Researcher: The target is elongation factor P from Nocardioides sp., and the binder is a nanobody. Its site consists mostly of strands, with adjoining loops and a short helical stretch.

Target sequence: MATTNDLKNGMVLNIDGQLWAVVEFQHVKPGKGPAFVRTKLKNVESNKTVDKTFNAGTKVETATVDRRTMQYLYNDGSSYVFMDVQSYDQLEIAPEIVGNAKNFLLENQEAIVATNEGRVLFIELPASVELEITFTEPGLAGDSATGRTKPATLETGHEIQVPLFINQGEKVKVDTRDSSYLGRVKG

Starting nanobody: EVQLVESGGGLVQPGGSLTLSCAASGFTFSSYAMAWYRQAPGKKRELVAYINTRGRTNYMKSVKGRFTISRDNAKNSVYLQMNSLRAEDTAVYYCAARRRSYLNYYWGQGTLVTVSS

Predicted complex (target, then binder):
């Protein structure tokens, strides 16, 4: 039996017959009143995100999540195609399940495919990935006053904000959760 | 209720040809990927050929060039044309169907193919 004390990101809750992935949670102990847990939950079927608050220690029903590593091959125009590296069986995954991960997927990238009773719930990427900048305008000479940033296009086609000193052709480390620039990749 | 019914198995000589058919019902056929698997005695069931909802195909190495998977969405059917058959192709062949974003297949009952002199 699980409670809100056992919550962790990637855990899947069964609430009224629907499965919800825990995206974020925060334990709160207010100065007055009982402790509670704020959560952000994503419905695995609809991809709708909601905020839900539980009293601390509330019982929660969980779903079993099986995780397996698969290799991303390509998008066929309607689905992201992954391959089991041992059996070579291929699995089409709907774009809405891949979600924002599409912005960081390169061909041959390994990802974790999370399932419940065979149904794909979501995919997981490493917390950060290394991607090349394919386009950005030169920054101004001198300095970046007060932390200014500029847009840059990653090799996946995704646009992020980078410091002005980053040049086209550089490889950068990017947070796969919020798209933030994490630093240069040393060659 | 999902049903997959294979037919066309039988005894054939090495170098011969055989066409397997699978009739599907109980689901929207055009929305499912289809596959043929086979299982020889004492061996694990293995993927032979796969065809996705858009008609893209993939084959195991040992059958590429000899076998062709195809689908006819109007007839809710998937086929396996097997040419240049070899003794090692002897197995029970299973039709399989899989919805996008599901790992698990629905399975047919199987049809036996025997390649022997």

How do they meet?

Modeller: Every effect on binding described here comes from a computed assessment of a modelled structure, not from an experiment. Numbering runs sequentially along each chain, without an antibody scheme. The nanobody's CDR3 lies against the target stretches around E92 and G118, while CDR2 reaches target Y74, D76 and E92.

Researcher: What do Y102R and L103I do in CDR3?

Modeller: The variant ranks far worse. Originally, Y102 rests against target R119, and L103 nestles among target R68, L91, T115 and G118. An arginine beside R119 may be repelled, but no reliable pose emerges to show this.

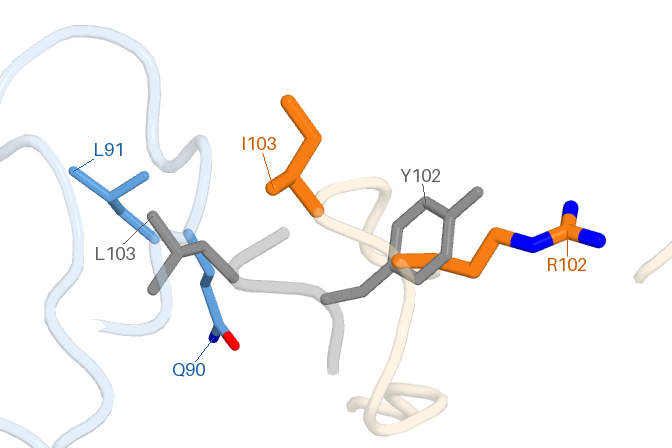
Y102R and L103I near target Q90 and L91, with the old binder overlaid on the new pose; old side chains are gray, new ones orange and target residues blue. Here and below, any dashes link polar atoms that lie close in one sampled model; the discussion ignores those that don't recur across predictions.

Researcher: And L103N with N104H?

Modeller: Predicted binding is much weaker, and the binder's placement is uncertain. N104 originally hydrogen-bonds to the backbone of target E117. Polar asparagine probably suits the leucine's partly hydrophobic niche poorly, though either substitution could be responsible.

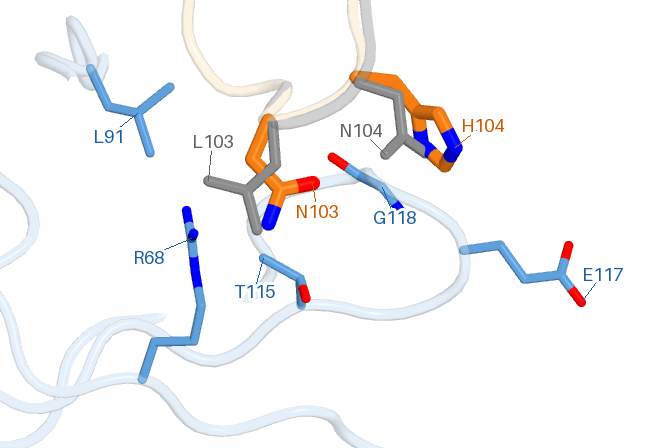
L103N and N104H with target R68, L91, T115, E117 and G118.

Researcher: What about R54K and R56I in CDR2?

Modeller: This variant ranks better and becomes the running best. K54 lies against target D76 and I56 against target Y74, just as the arginines do. Lysine keeps a positive charge near the aspartate, and isoleucine offers the ring a nonpolar surface, but the unchanged contacts leave the gain unexplained.

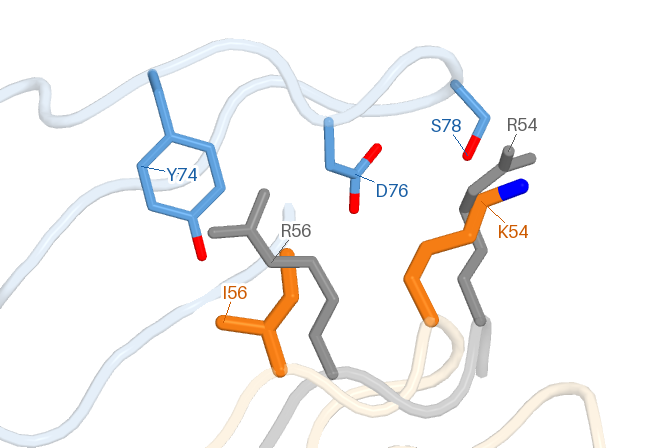
R54K and R56I with target Y74, D76 and S78.

Researcher: From there, what do K54Q, R98H and L103D do?

Modeller: They are predicted to impair binding severely, leaving no dependable pose. In the running best, CDR3's R98 forms a salt bridge with target D89 and a hydrogen bond to the target Q90 backbone. Removing positive charges while adding a negative one plausibly clashes with this acidic surface.

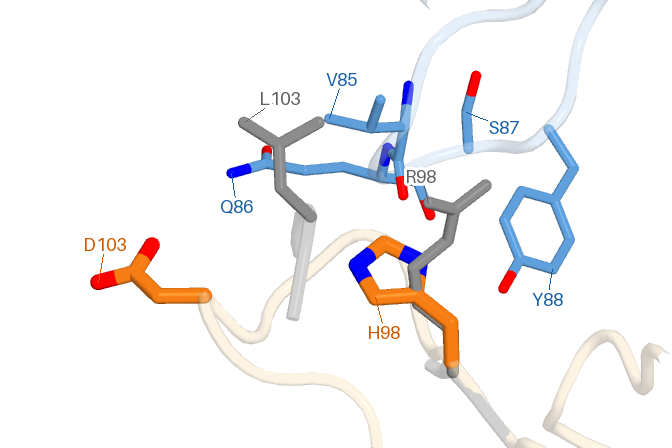
R98H and L103D near target V85, Q86, S87 and Y88, with the old binder overlaid on the new pose.

Researcher: How about I56R, R100P and L103I?

Modeller: The variant ranks slightly worse. CDR3's R100 hydrogen-bonds to target S78 and S79 and lies along E92, I93 and A94, whereas proline only grazes E92. I103 keeps the backbone hydrogen bond to target G118 but loses target R68. New hydrogen bonds, from R56 to target Y74 and from binder N52 to target D76, may cushion the losses.

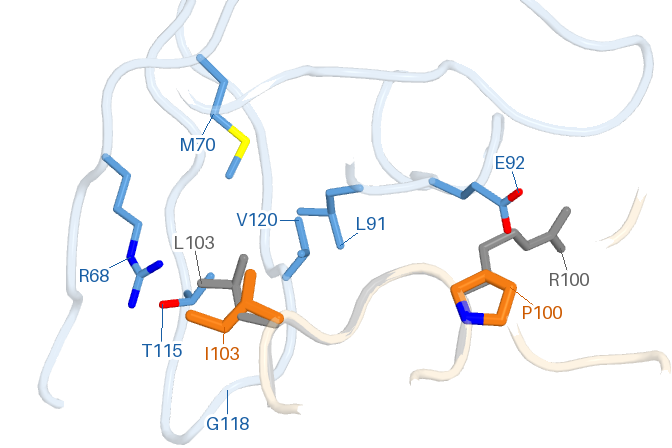
R100P and L103I with target R68, L91, E92, T115 and G118.

Researcher: What happens with K54H, S101I and Y102V?

Modeller: Predicted binding weakens greatly, and the complex cannot be modelled with confidence. S101 in CDR3 normally pairs its backbone with those of target E92 and V120. Adjacent beta-branched side chains might disturb that close fit.

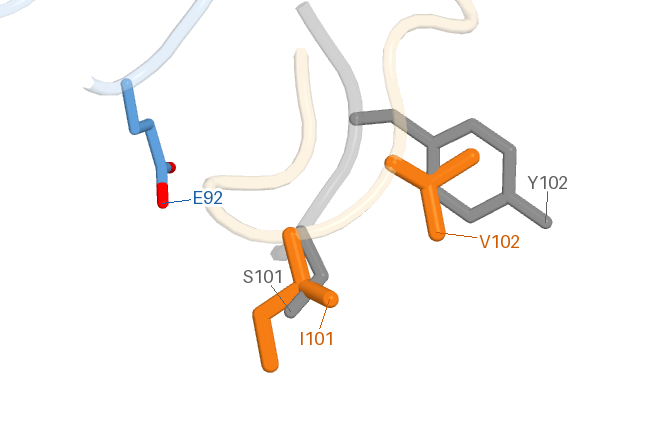
S101I and Y102V near target E92, with the old binder overlaid on the new pose.

Researcher: And I56M, R100I and Y102N?

Modeller: That variant ranks much worse, with no trustworthy pose. Isoleucine cannot supply R100's side-chain hydrogen bonds, and asparagine lacks the ring that Y102 sets against target R119. Either loss could matter.

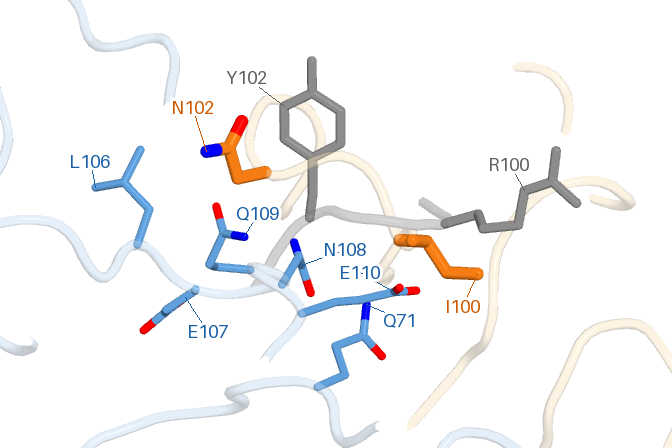
R100I and Y102N near target Q71 and L106 through E110, with the old binder overlaid on the new pose.

Researcher: What of T53R, R98L and R100W?

Modeller: Together they are predicted to impair binding sharply. In the running best, CDR2's T53 hydrogen-bonds to target E92, and both arginines make polar contacts. Hydrophobic replacements probably serve the arginines' partners badly, but the new pose is too uncertain to tell.

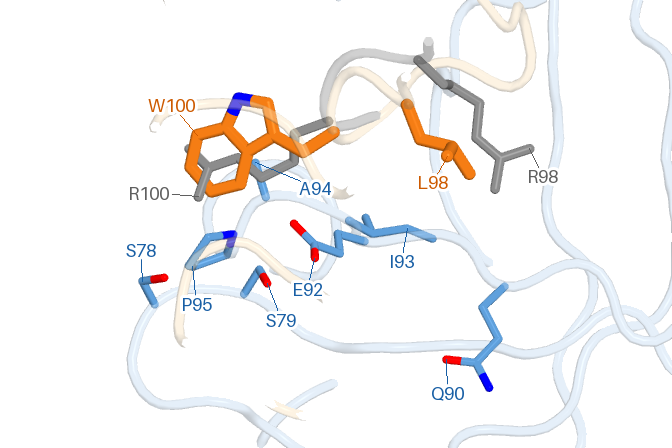
R98L and R100W with target S78, S79, Q90 and E92 through P95.

Researcher: What about A33G in CDR1, with Y50L, K54R and I56R in CDR2?

Modeller: Predicted binding is stronger, making this the running best. L50 gives up tyrosine's hydrogen bond to the target Q90 backbone but rests against both D89 and Q90. G33, like alanine, only brushes target E92. Binder T53 gains packing against E92, while framework Y37 loses its hydrogen bond to target D89.

R54 now bonds to the backbone of target D76, and R56 stays against target Y74. Both restore starting residues, so the advance over the start belongs to A33G and Y50L as a pair. Perhaps smaller residues let the surfaces settle together.

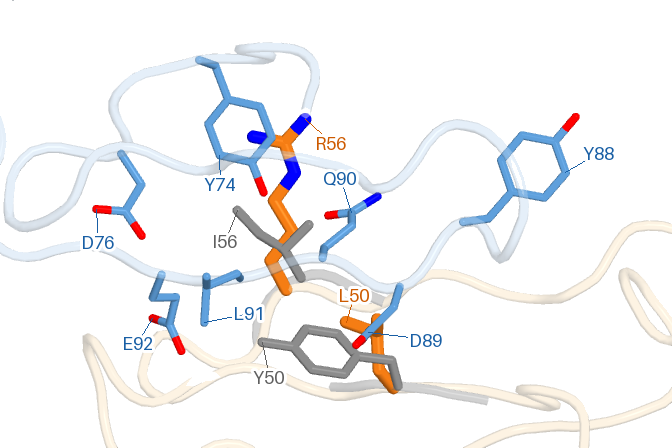
Y50L and I56R with target Y74, D76, D89, Q90 and E92.

Researcher: On that background, what do R54K and N104S do?

Modeller: The ranking is essentially unchanged, so neither is kept. K54 hydrogen-bonds to target S78 instead of D76, and residue 104 only skims target E117 and G118 either way. Both positions seem tolerant of these conservative changes.

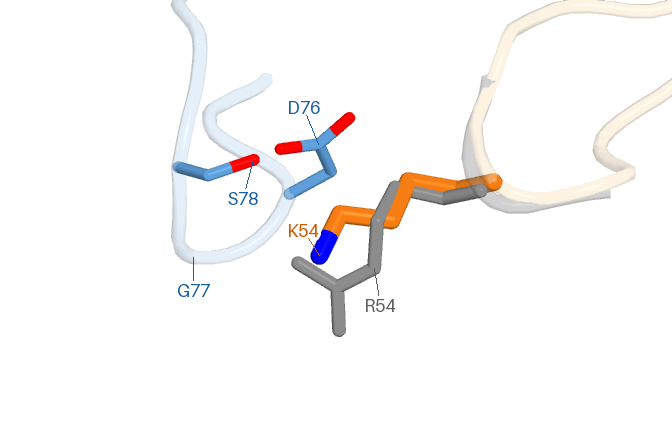
R54K with target D76, G77 and S78.

Researcher: And L50H, R56L, N58T and R98I?

Modeller: This variant ranks far worse. I98 loses the salt bridge to target D89 and the bond to the Q90 backbone, and H50 scarcely reaches Q90. L56 still meets target Y74, and T58 in CDR2 gains a hydrogen bond to target Q90. The lost charge pair is a likely cause, though it is not isolated.

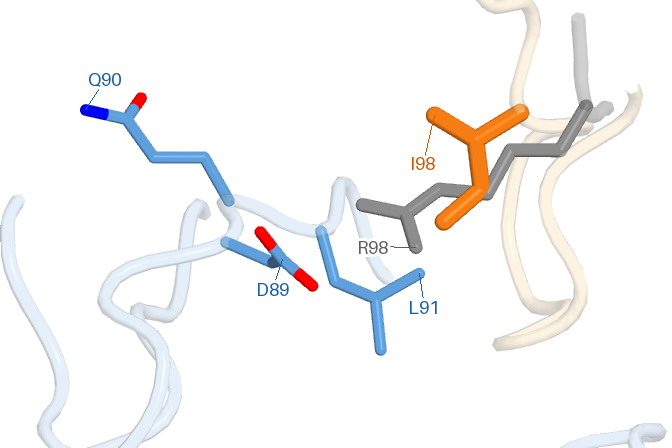
R98I with target D89, Q90 and L91.

Researcher: What do S101N and N104S give?

Modeller: Predicted binding stays about the same, and the running best stands. N101 preserves the backbone pairing and adds contact with I97 in the target's helix, while S104 stays peripheral. Binder L103 trades packing against target R68 and G118 for M70, which might offset any benefit.

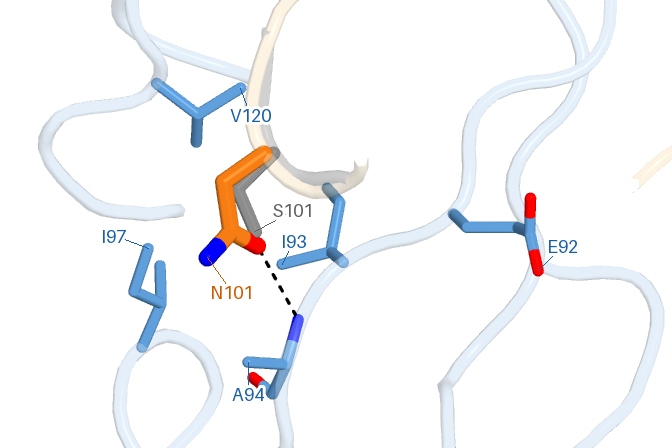
S101N with target E92, I93, A94, I97 and V120.

Researcher: How do G33H, T53R and Y102E fare?

Modeller: They rank much worse, without a credible pose. Binder positions 33 and 53 both lie by target E92, where larger residues may be crowded despite arginine's complementary charge. Glutamate could in principle pair with target R119, but it sacrifices the aromatic surface.

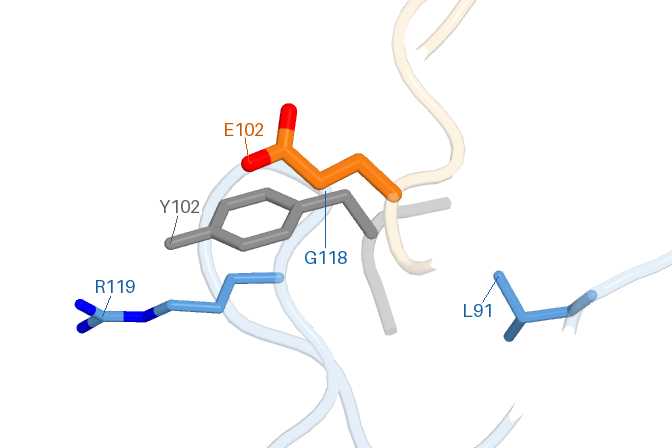
Y102E with target L91, G118 and R119.

Researcher: What about N52T, S101N and N104D?

Modeller: They are predicted to improve binding slightly, and all carry forward into the running best. T52 in CDR2 keeps the contact with target E92, N101 again reaches target I97, and D104 remains at the fringe. Since S101N brings no net gain alongside N104S, it cannot take the credit alone.

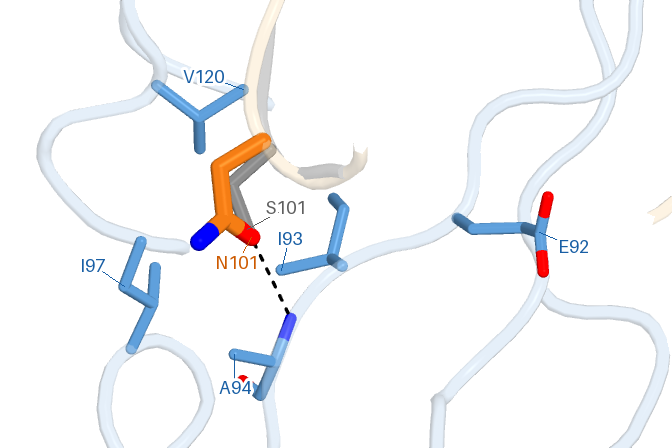
S101N beside target E92, I93, A94, I97 and V120.

Researcher: And L50R, N58Y and Y102I?

Modeller: Predicted binding is far weaker. R50 gains a salt bridge to target E92, but binder T53 loses its hydrogen bonds and packing there. Y58 exchanges a bond to the target Y88 backbone for contact with target L73 and M83, while I102 still touches target R119. The arginine may displace a better partner for E92, so a new salt bridge need not be a gain.

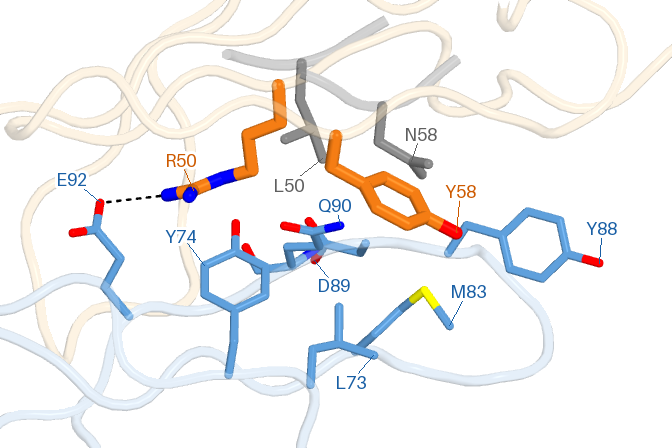
L50R and N58Y with target L73, M83, Y88, Q90 and E92.

Researcher: What happens with N58H, N101D, L103I and D104P?

Modeller: The variant ranks far worse and has no reliable placement. D101 would bring negative charge near target E92, and proline might distort the loop beside residue 103's backbone bond to target G118. Both explanations are conjecture.

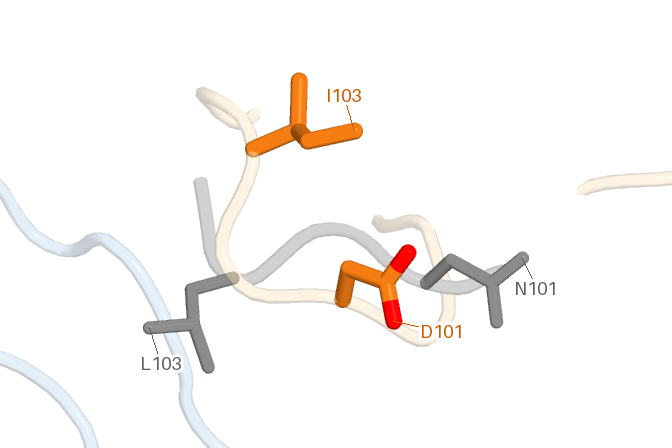
N101D and L103I, with the old binder overlaid on the new pose and no target residues drawn.

Researcher: Which design is best overall?

Modeller: The one carrying A33G, Y50L, N52T, S101N and N104D. It ranks far better than the start, and its interface is confidently predicted.

Final sequence: EVQLVESGGGLVQPGGSLTLSCAASGFTFSSYGMAWYRQAPGKKRELVALITTRGRTNYMKSVKGRFTISRDNAKNSVYLQMNSLRAEDTAVYYCAARRRNYLDYYWGQGTLVTVSS

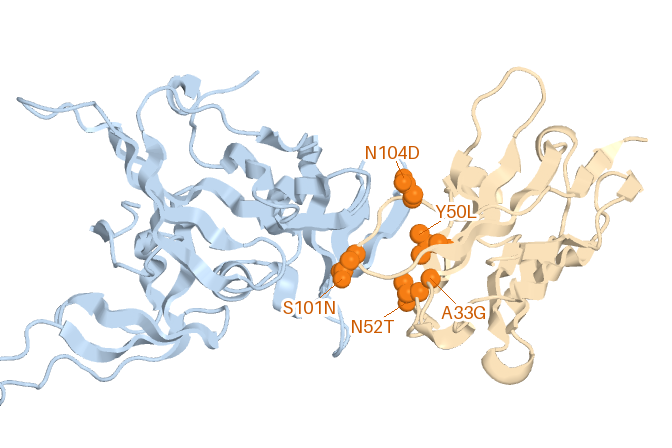
The whole final complex, with the target pale blue, the binder pale orange and side chains that differ from the start as orange spheres.

Researcher: What does this target want from a binder?

Modeller: The predictions favor a CDR3 that pairs its backbone with the target, using serine or asparagine at 101 and an aliphatic residue, preferably leucine, at 103. They favor arginine at 98 for target D89, arginine at 100 for target S78 and S79, and tyrosine at 102 against target R119. Elsewhere in the binder, they favor glycine at 33 together with leucine at 50, threonine at 53 for target E92, and asparagine at 58. Position 54 accepts arginine or lysine, 56 arginine or isoleucine, and 104 several small polar residues.

They disfavor replacing R98 or Y102, making 103 polar, or putting bulky residues at 33 and 53. Every variant combines substitutions, so these preferences for single positions remain inferences.